# A nanobody against a TF-B3 domain-containing protein

The target is a TF-B3 domain-containing protein from Hyphomicrobiales.

Target sequence: MTNLNDLTPKFRHVRLLLAREKDHPGGDREEGYDVLAPLKSDGRIDAEEWKSHRASCRVRRFRTGEEDLVGRLRRKPGGQWYFDYAEGDRDDEIGFHFGDERFVTGEYVSIERNGAMHTYQVARVERP

Starting nanobody, numbered sequentially along its chain: QVQLVESGGGLVQAGGSLRLSCAASGAISTLATMTWFRQAPGKEREFVAAVYGKSGSTTYLPSVKGRFTISRDNAKNTVYLQMSSLKPEDTAVYYCGGLSVAYGPSGWLHYYWGQGTQVTVSS

The two are predicted to dock like this:
């Protein structure tokens, strides 16, 4: 028995792409996150629905040339969201946090990573 | 693994009804969602209806709400789309889709699609 396949109509598959400056030096590299989570109508994560369906709330980090990391969407005391991937010592992405962001296609969100803020574009918000 | 095959399409006059079936070769009870999409020539694929998880909740495209009903029969491994009061703008290829999350905490989404069935509504 597993809760991994227990979704509700509020669930969305959100794709976040790291925003890139024009004329970026060096090689191009697609990177970002996929998030499976319940959203409210305004695009914010529905914390109550998340709490009821925690096992179904998943994230995947992708970065060209690196293996994907998959984990869970969790919430800190105080209300910030974070990605908790890989059991054991693979917690390098713990510094990856965000507040009560709105996930609306075409808009931008700010995500803290390793003590610095980074801008991601919401590339897609789709029914899963 | 799940394979999906649609059937039940055809030509029907406006105001008529059709029932689409999506037969699965595999246990659909593990799928998180089952969905119908449609695509008319020259247009992007459009969400039509979905049925969710163990709750059985449904969601519909507003223009078909009240005319179309999605249902799932896990014992028969089949998803249905009952369409009534059909209109010429409902003409499209209809696709059945499914989503699962792969087993384990590192698993990710797997999408399954059928080949589509043509629905043509004539005036």
């Amino acid at each position: 028995m597993t809760n991994l396949n227990d979704l509700t109509p509020k669930f969305r598959h959100v794709r976040l792409l790291l925003a890139r400056e024009k004329d970026h030096p060096g090689g191009d590299r697609e990177e970002g996150y996929d998030v499976l989570a319940p959203l409210k109508s305004d695009g914010r994560i529905d914390a109550e629905e998340w709490k009821s369906h925690r096992a179904s709330c998943r994230v995947r980090r992708f970065r060209t040339g690196e293996e994907d990391l998959v984990g869970r969407l969790r919430r800190k005391p105080g209300g910030q969201w974070y990605f908790d991937y890989a059991e054991g010592d693979r917690d390098d992405e713990i510094g990856f946090h965000f507040g009560d962001e709105r996930f609306v296609t075409g808009e931008y969100v700010s995500i803290e990573r390793n003590g610095a803020m980074h801008t991601y574009q919401v590339a897609r918000v789709e029914r899963p | 693994q799940v394979q999906l095959v649609e059937s039940g399409g055809g030509l029907v006059q406006a105001g008529g009804s059709l029932r689409l079936s999506c037969a699965a070769s595999g246990a659909i009870s593990t799928l998180a969602t089952m969905t119908w999409f449609r695509q008319a020539p020259g247009k992007e694929r459009e969400f039509v209806a979905a049925v969710y998880g163990k709750s059985g909740s449904t969601t519909y495209l507003p223009s078909v709400k009240g005319r179309f009903t999605i249902s799932r029969d896990n014992a028969k491994n089949t998803v249905y789309l009952q369409m009534s009061s059909l209109k010429p703008e409902d003409t499209a290829v209809y696709y059945c889709g499914g989503l699962s999350v792969a087993y384990g905490p590192s698993g990710w989404l797997h999408y399954y699609w059928g080949q589509g069935t043509q629905v043509t509504v004539s005036s």

Every structure and every effect on binding described here comes from computation, not experiment.

## The binder's aromatic contacts

Problem: If tryptophan 108 to methionine were the only difference from the starting binder, would predicted binding stay the same?

Solution: No, it would fall sharply. In CDR3, Trp108 lies against the target's Asp34, Arg58, Val59, Arg60 and Val70. With methionine, no reliable complex emerges, which suggests that a flexible chain cannot replace the broad ring.

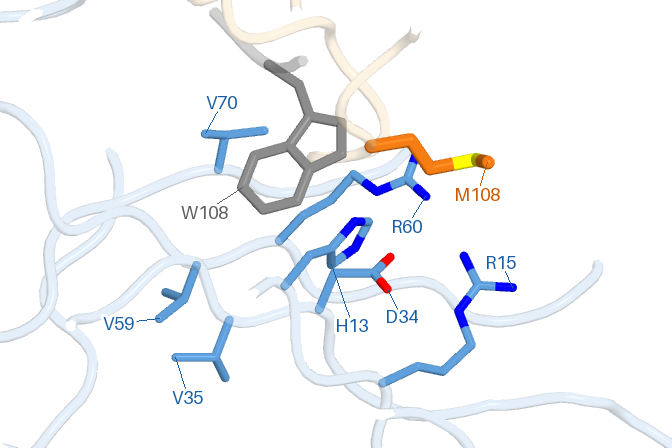
Tryptophan 108 to methionine, overlaid on the earlier pose near target Asp34, Val59 and Arg60, with the old side chain gray, the new orange and target residues blue. In every panel, a dashed line is a polar contact in that particular model; the discussion ignores those that don't recur across predictions.

Problem: True or false: swapping tyrosine 52 to aspartate and threonine 59 to serine is predicted to cost binding.

Solution: True, the loss is large. In CDR2, Tyr52 covers the target's Leu7, Thr8 and Pro9, while Thr59 only grazes Pro9 and Arg127. The variant has no dependable pose. Trading a ring for a charge on this largely nonpolar patch is the likelier cause, though the swaps are not separated.

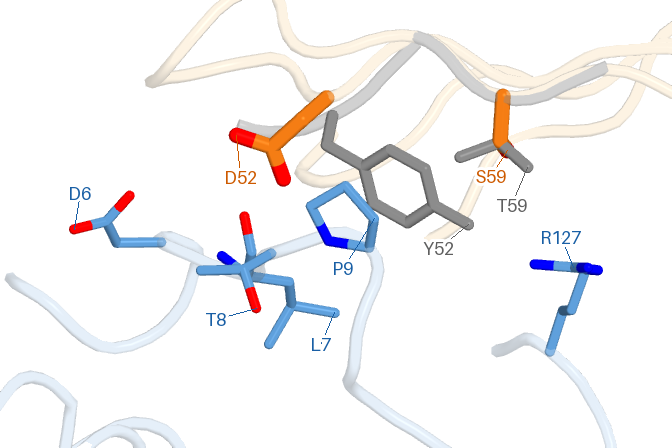
Tyrosine 52 to aspartate and threonine 59 to serine, overlaid on the earlier pose near target Leu7, Pro9 and Arg127.

Problem: Is the tyrosine 111 to phenylalanine variant predicted to strengthen or weaken binding?

Solution: To weaken it greatly. Tyr111 in CDR3 hydrogen-bonds to the target's His13 and rests on Pro128. Without its hydroxyl the binder cannot be placed with confidence, so that bond probably matters.

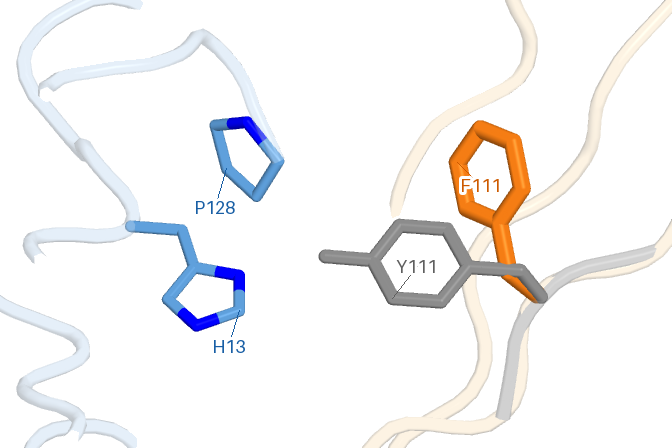
Tyrosine 111 to phenylalanine, overlaid on the earlier pose near target His13 and Pro128.

## Loops facing the target's chain ends

Problem: With alanine 102 to leucine and serine 106 to glycine, would predicted binding stay the same?

Solution: No, it would increase, and this variant becomes the running best. Both old CDR3 residues make only glancing contact. Leu102 now packs against the target's Met1 and Asn3 and makes a backbone hydrogen bond to Arg58, while Gly106 has no lasting contact. The binder also gains backbone bonds to target Leu4 and Asn5, and its Gly104 loses one to Arg58. Together the swaps seem to secure the target's N-terminal segment.

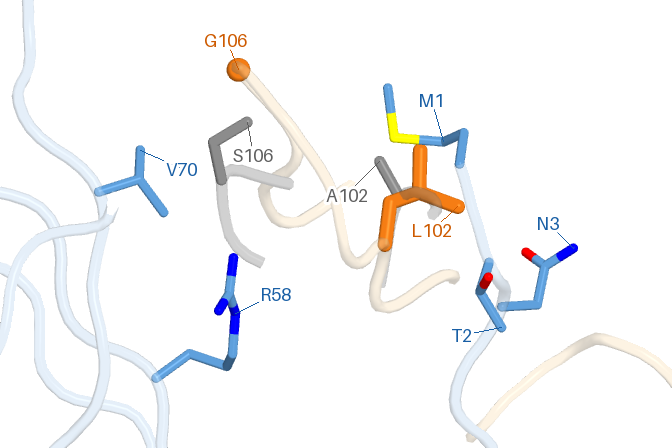
Alanine 102 to leucine and serine 106 to glycine, with target Met1, Asn3 and Arg58.

Problem: True or false: swapping threonine 33 to serine and lysine 54 to arginine is predicted to cost binding.

Solution: False, it gains binding, and both swaps join the running best. Ser33 in CDR1 keeps the hydrogen bond to the backbone of target Pro128 but stops touching Leu7. Arg54 in CDR2 keeps its backbone bond with target Asn5, adds another hydrogen bond to that residue and leaves Asp6. The added bond may help, but the credit belongs to the pair.

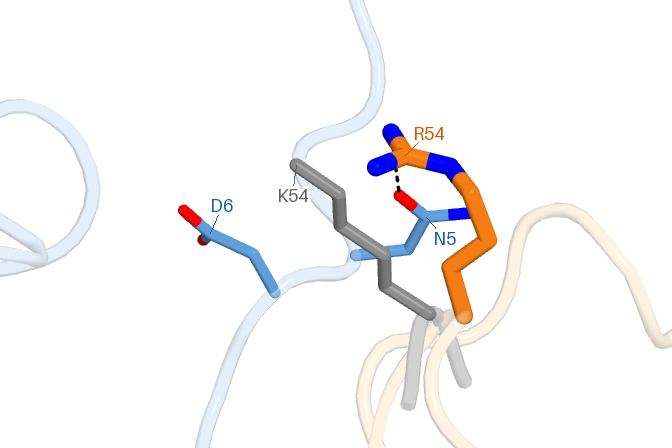
Lysine 54 to arginine, with target Asn5 and Asp6.

Problem: Is the tyrosine 103 to phenylalanine variant predicted to strengthen or weaken binding?

Solution: To weaken it greatly. Tyr103 in CDR3 shares a backbone bond with target Thr2 and leans on Leu4 and Arg58. Phenylalanine keeps only the Arg58 contact, and the binder's Ser33 loses its bond to target Pro128. The contacts do not show why the hydroxyl matters so much.

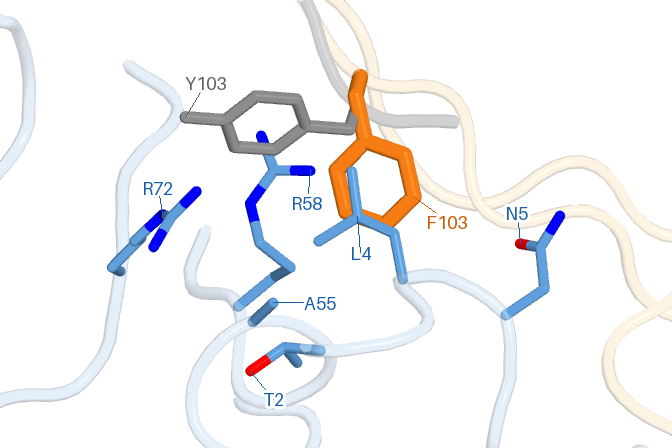
Tyrosine 103 to phenylalanine, with target Thr2, Leu4 and Arg58.

Problem: If threonine 35 to aspartate were the only change to the running best, would predicted binding hold?

Solution: No, it would drop steeply. Thr35 in CDR1 just brushes the target's Pro128, and aspartate leaves no trustworthy pose. A negative charge may be unwelcome beside the nonpolar ring that ends the modelled target chain.

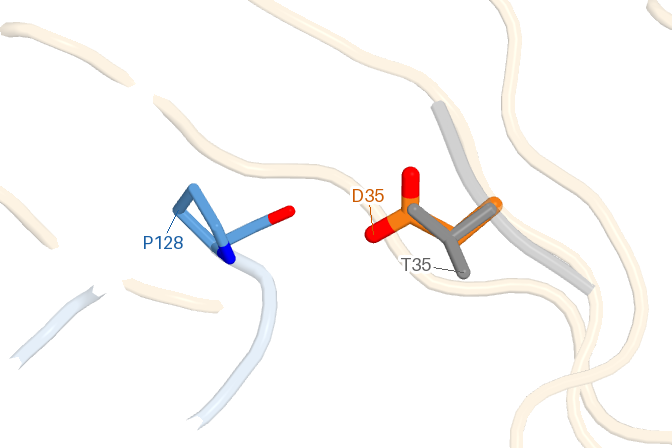
Threonine 35 to aspartate, overlaid on the earlier pose near target Pro128.

## Side chains across the three loops

Problem: True or false: swapping arginine 54 to threonine and tryptophan 108 to asparagine is predicted to cost binding.

Solution: True, and heavily, with no convincing complex. The swaps remove both the arginine that bonds to target Asn5 and the ring that covers Asp34 and Arg58 through Arg60. Given the methionine result, losing the ring could be enough.

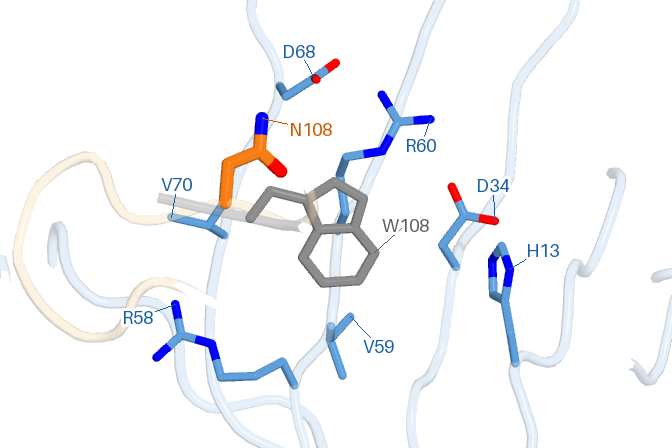
Tryptophan 108 to asparagine, with target Asp34, Arg58, Val59 and Arg60.

Problem: Is the variant with serine 33 to threonine and glycine 106 to serine predicted to strengthen or weaken binding?

Solution: To weaken it. Both swaps restore starting residues. Thr33 regains target Leu7 and keeps the bond to Pro128, while Ser106, like glycine, hardly reaches target Met1. These contacts do not explain the decline.

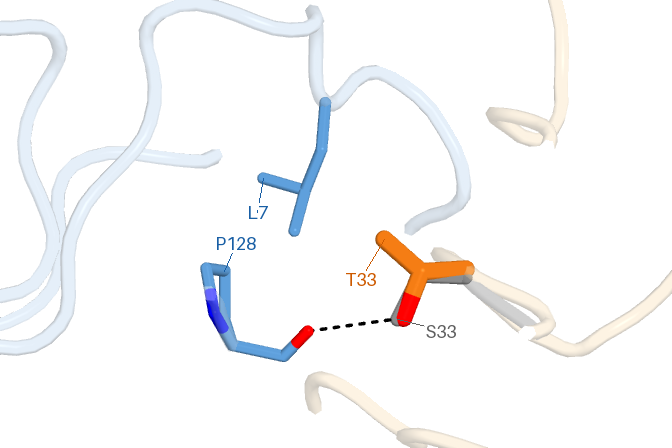
Serine 33 to threonine, with target Leu7 and Pro128.

Problem: If leucine 102 to asparagine were the only change, would predicted binding stay the same?

Solution: No, it would fall a long way. Asparagine gives up the target's Met1 and Asn3 and merely skims Arg58. The binder's Val101 and Arg54 also lose their backbone bonds with target Leu4 and Asn5. The two side chains are similar in size, so leucine's nonpolar surface likely helps hold this segment.

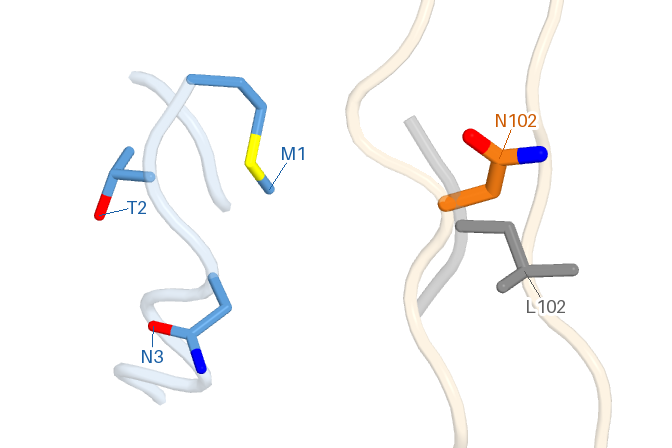
Leucine 102 to asparagine, with target Met1, Thr2 and Asn3.

Problem: True or false: tryptophan 108 to phenylalanine is predicted to cost binding.

Solution: True, a great deal. Phenylalanine still meets the target's Asp34, Arg58, Val59 and Arg60, yet the binder's backbone bonds with target Leu4 and Asn5 at positions 101 and 54 disappear. Tryptophan's larger ring may seat the whole binder in a way that no tested replacement does.

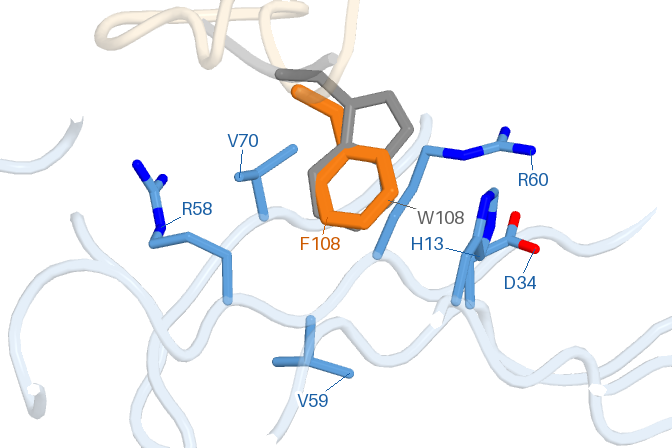
Tryptophan 108 to phenylalanine, with target Asp34, Arg58, Val59 and Arg60.

Problem: Is the variant with arginine 54 to tyrosine and threonine 59 to asparagine predicted to strengthen or weaken binding?

Solution: To weaken it severely. In the running best, Arg54 bonds to target Asn5 and Thr59 rests on Pro9. The variant has no reliable pose. Either a rigid ring at the first site or a polar amide at the second could be responsible.

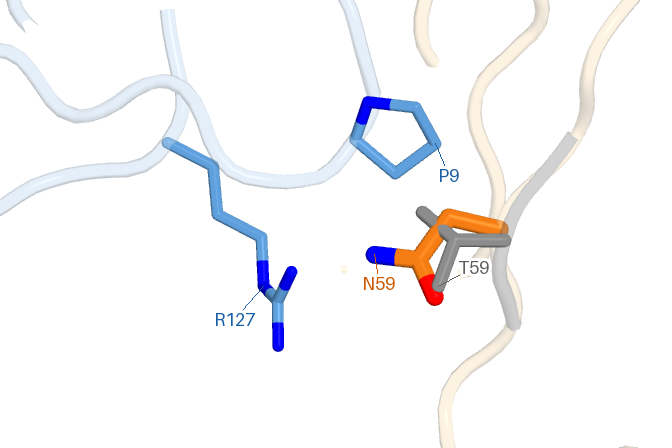
Threonine 59 to asparagine, overlaid on the earlier pose near target Pro9 and Arg127.

Problem: If arginine 54 to asparagine were the only change, would predicted binding stay the same?

Solution: No, it would decrease. Asparagine keeps the backbone bond and packing with target Asn5 but lacks the additional hydrogen bond. Arginine's longer reach probably accounts for the difference.

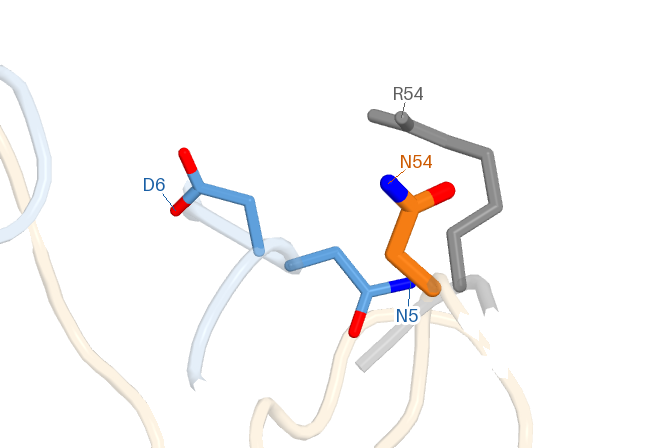
Arginine 54 to asparagine, with target Asn5 and Asp6.

Problem: True or false: swapping tyrosine 103 to phenylalanine and glycine 106 to asparagine is predicted to cost binding.

Solution: True, by a wide margin. Phe103 lets go of the target's Thr2, Leu4 and Arg58, and Asn106 only grazes Val70. Phenylalanine alone already does badly, and asparagine does not rescue it.

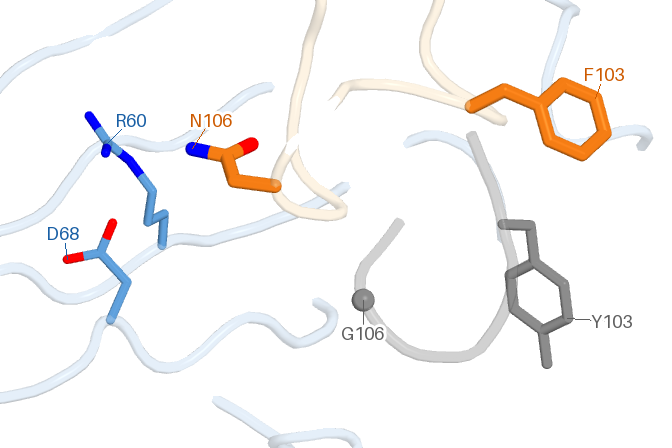
Tyrosine 103 to phenylalanine and glycine 106 to asparagine, with the old binder overlaid on the new pose near target Arg60 and Asp68.

Problem: Is the glycine 53 to arginine variant predicted to strengthen or weaken binding?

Solution: To weaken it greatly. Gly53 in CDR2 lightly touches the target's Asn5, Asp6 and Leu7. Arginine yields no credible complex despite the nearby acid, perhaps because it lacks room or the loop needs glycine's flexibility.

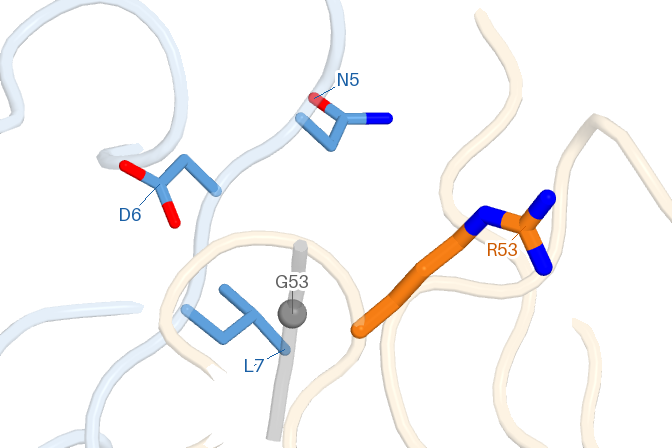
Glycine 53 to arginine, overlaid on the earlier pose near target Asn5, Asp6 and Leu7.

## Around the target's prolines and N-terminus

Problem: If threonine 59 to leucine were the only change, would predicted binding stay the same?

Solution: No, it would increase, so Leu59 enters the running best. Threonine packs only against target Pro9, whereas leucine also reaches Arg127. The binder's Thr35 and Tyr52 gain contacts with target Pro128. A longer nonpolar side chain seems to suit the proline ring and arginine's hydrocarbon stem.

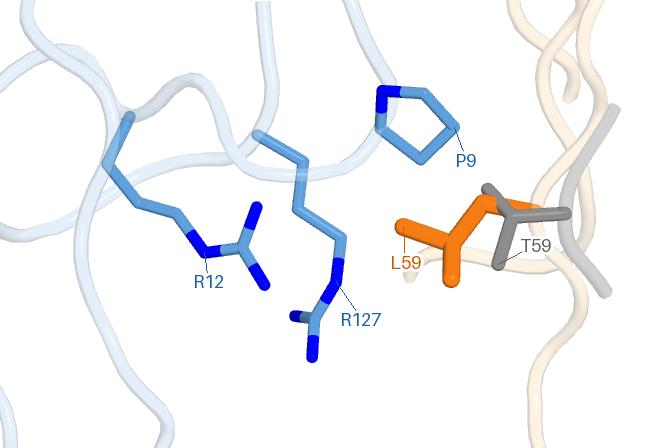
Threonine 59 to leucine, with target Pro9 and Arg127.

Problem: True or false: swapping serine 33 to alanine and leucine 102 to isoleucine is predicted to cost binding.

Solution: True, the loss is large. Alanine lacks the hydroxyl that bonds to target Pro128, and isoleucine loses target Met1 and Asn3. Leucine's shape may matter as well as its nonpolar character, but either swap could explain the result.

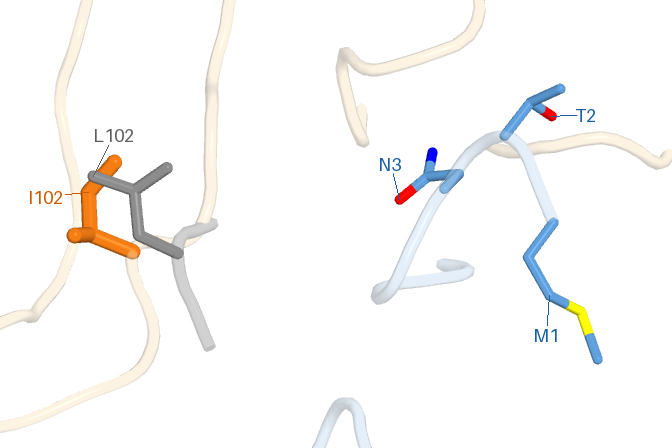
Leucine 102 to isoleucine, with target Met1, Thr2 and Asn3.

Problem: Is the threonine 35 to proline variant predicted to strengthen or weaken binding?

Solution: To strengthen it, and Pro35 is kept. Proline trades threonine's hydrogen bond to the backbone of target Pro128 for packing against that residue. The binder's framework Arg45 also gains a salt bridge with target Glu126. Together with the aspartate result, this suggests that the site prefers a compact nonpolar side chain.

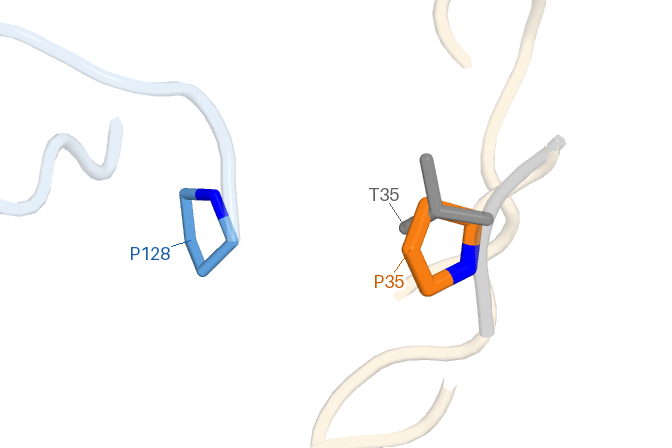
Threonine 35 to proline, with target Pro128.

## What this target wants from a binder

The best design overall carries Ser33, Pro35, Arg54, Leu59, Leu102 and Gly106. It has a confidently modelled interface and is predicted to bind far better than the start.

Final sequence: QVQLVESGGGLVQAGGSLRLSCAASGAISTLASMPWFRQAPGKEREFVAAVYGRSGSTLYLPSVKGRFTISRDNAKNTVYLQMSSLKPEDTAVYYCGGLSVLYGPGGWLHYYWGQGTQVTVSS

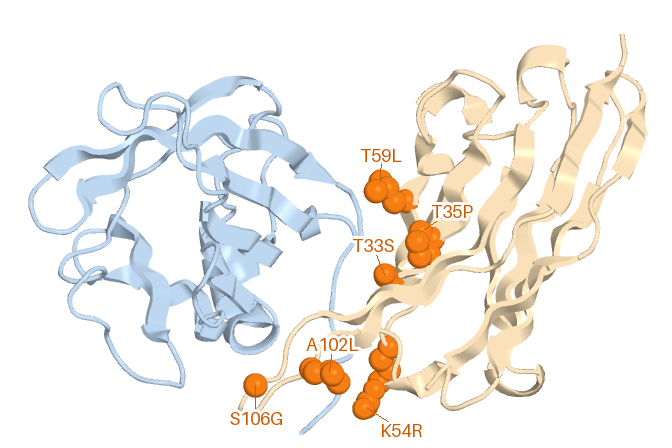
The final complex, with the target pale blue, the binder pale orange and side chains that differ from the start as orange spheres.

Against the target's strands, the predictions favor keeping the binder's Trp108 over Asp34 and Arg58 through Arg60, and its Tyr111 bonded to His13.

Along the target's N-terminal segment, they favor backbone hydrogen bonds supported by the binder's nonpolar Leu102, Tyr103 and Gly53. Arg54 outperforms asparagine, although only its backbone bond with target Asn5 persists in the final model.

Around the target's Pro9, Arg127 and Pro128, they favor nonpolar packing from the binder's Pro35, Tyr52 and Leu59, with a small hydrogen-bond donor at 33. Support for Tyr52, Ser33 and Gly106 comes only from paired swaps.

The predictions argue against shrinking the binder's Trp108, removing the hydroxyl at 103 or 111, or placing aspartate at 35, arginine at 53 or asparagine at 102.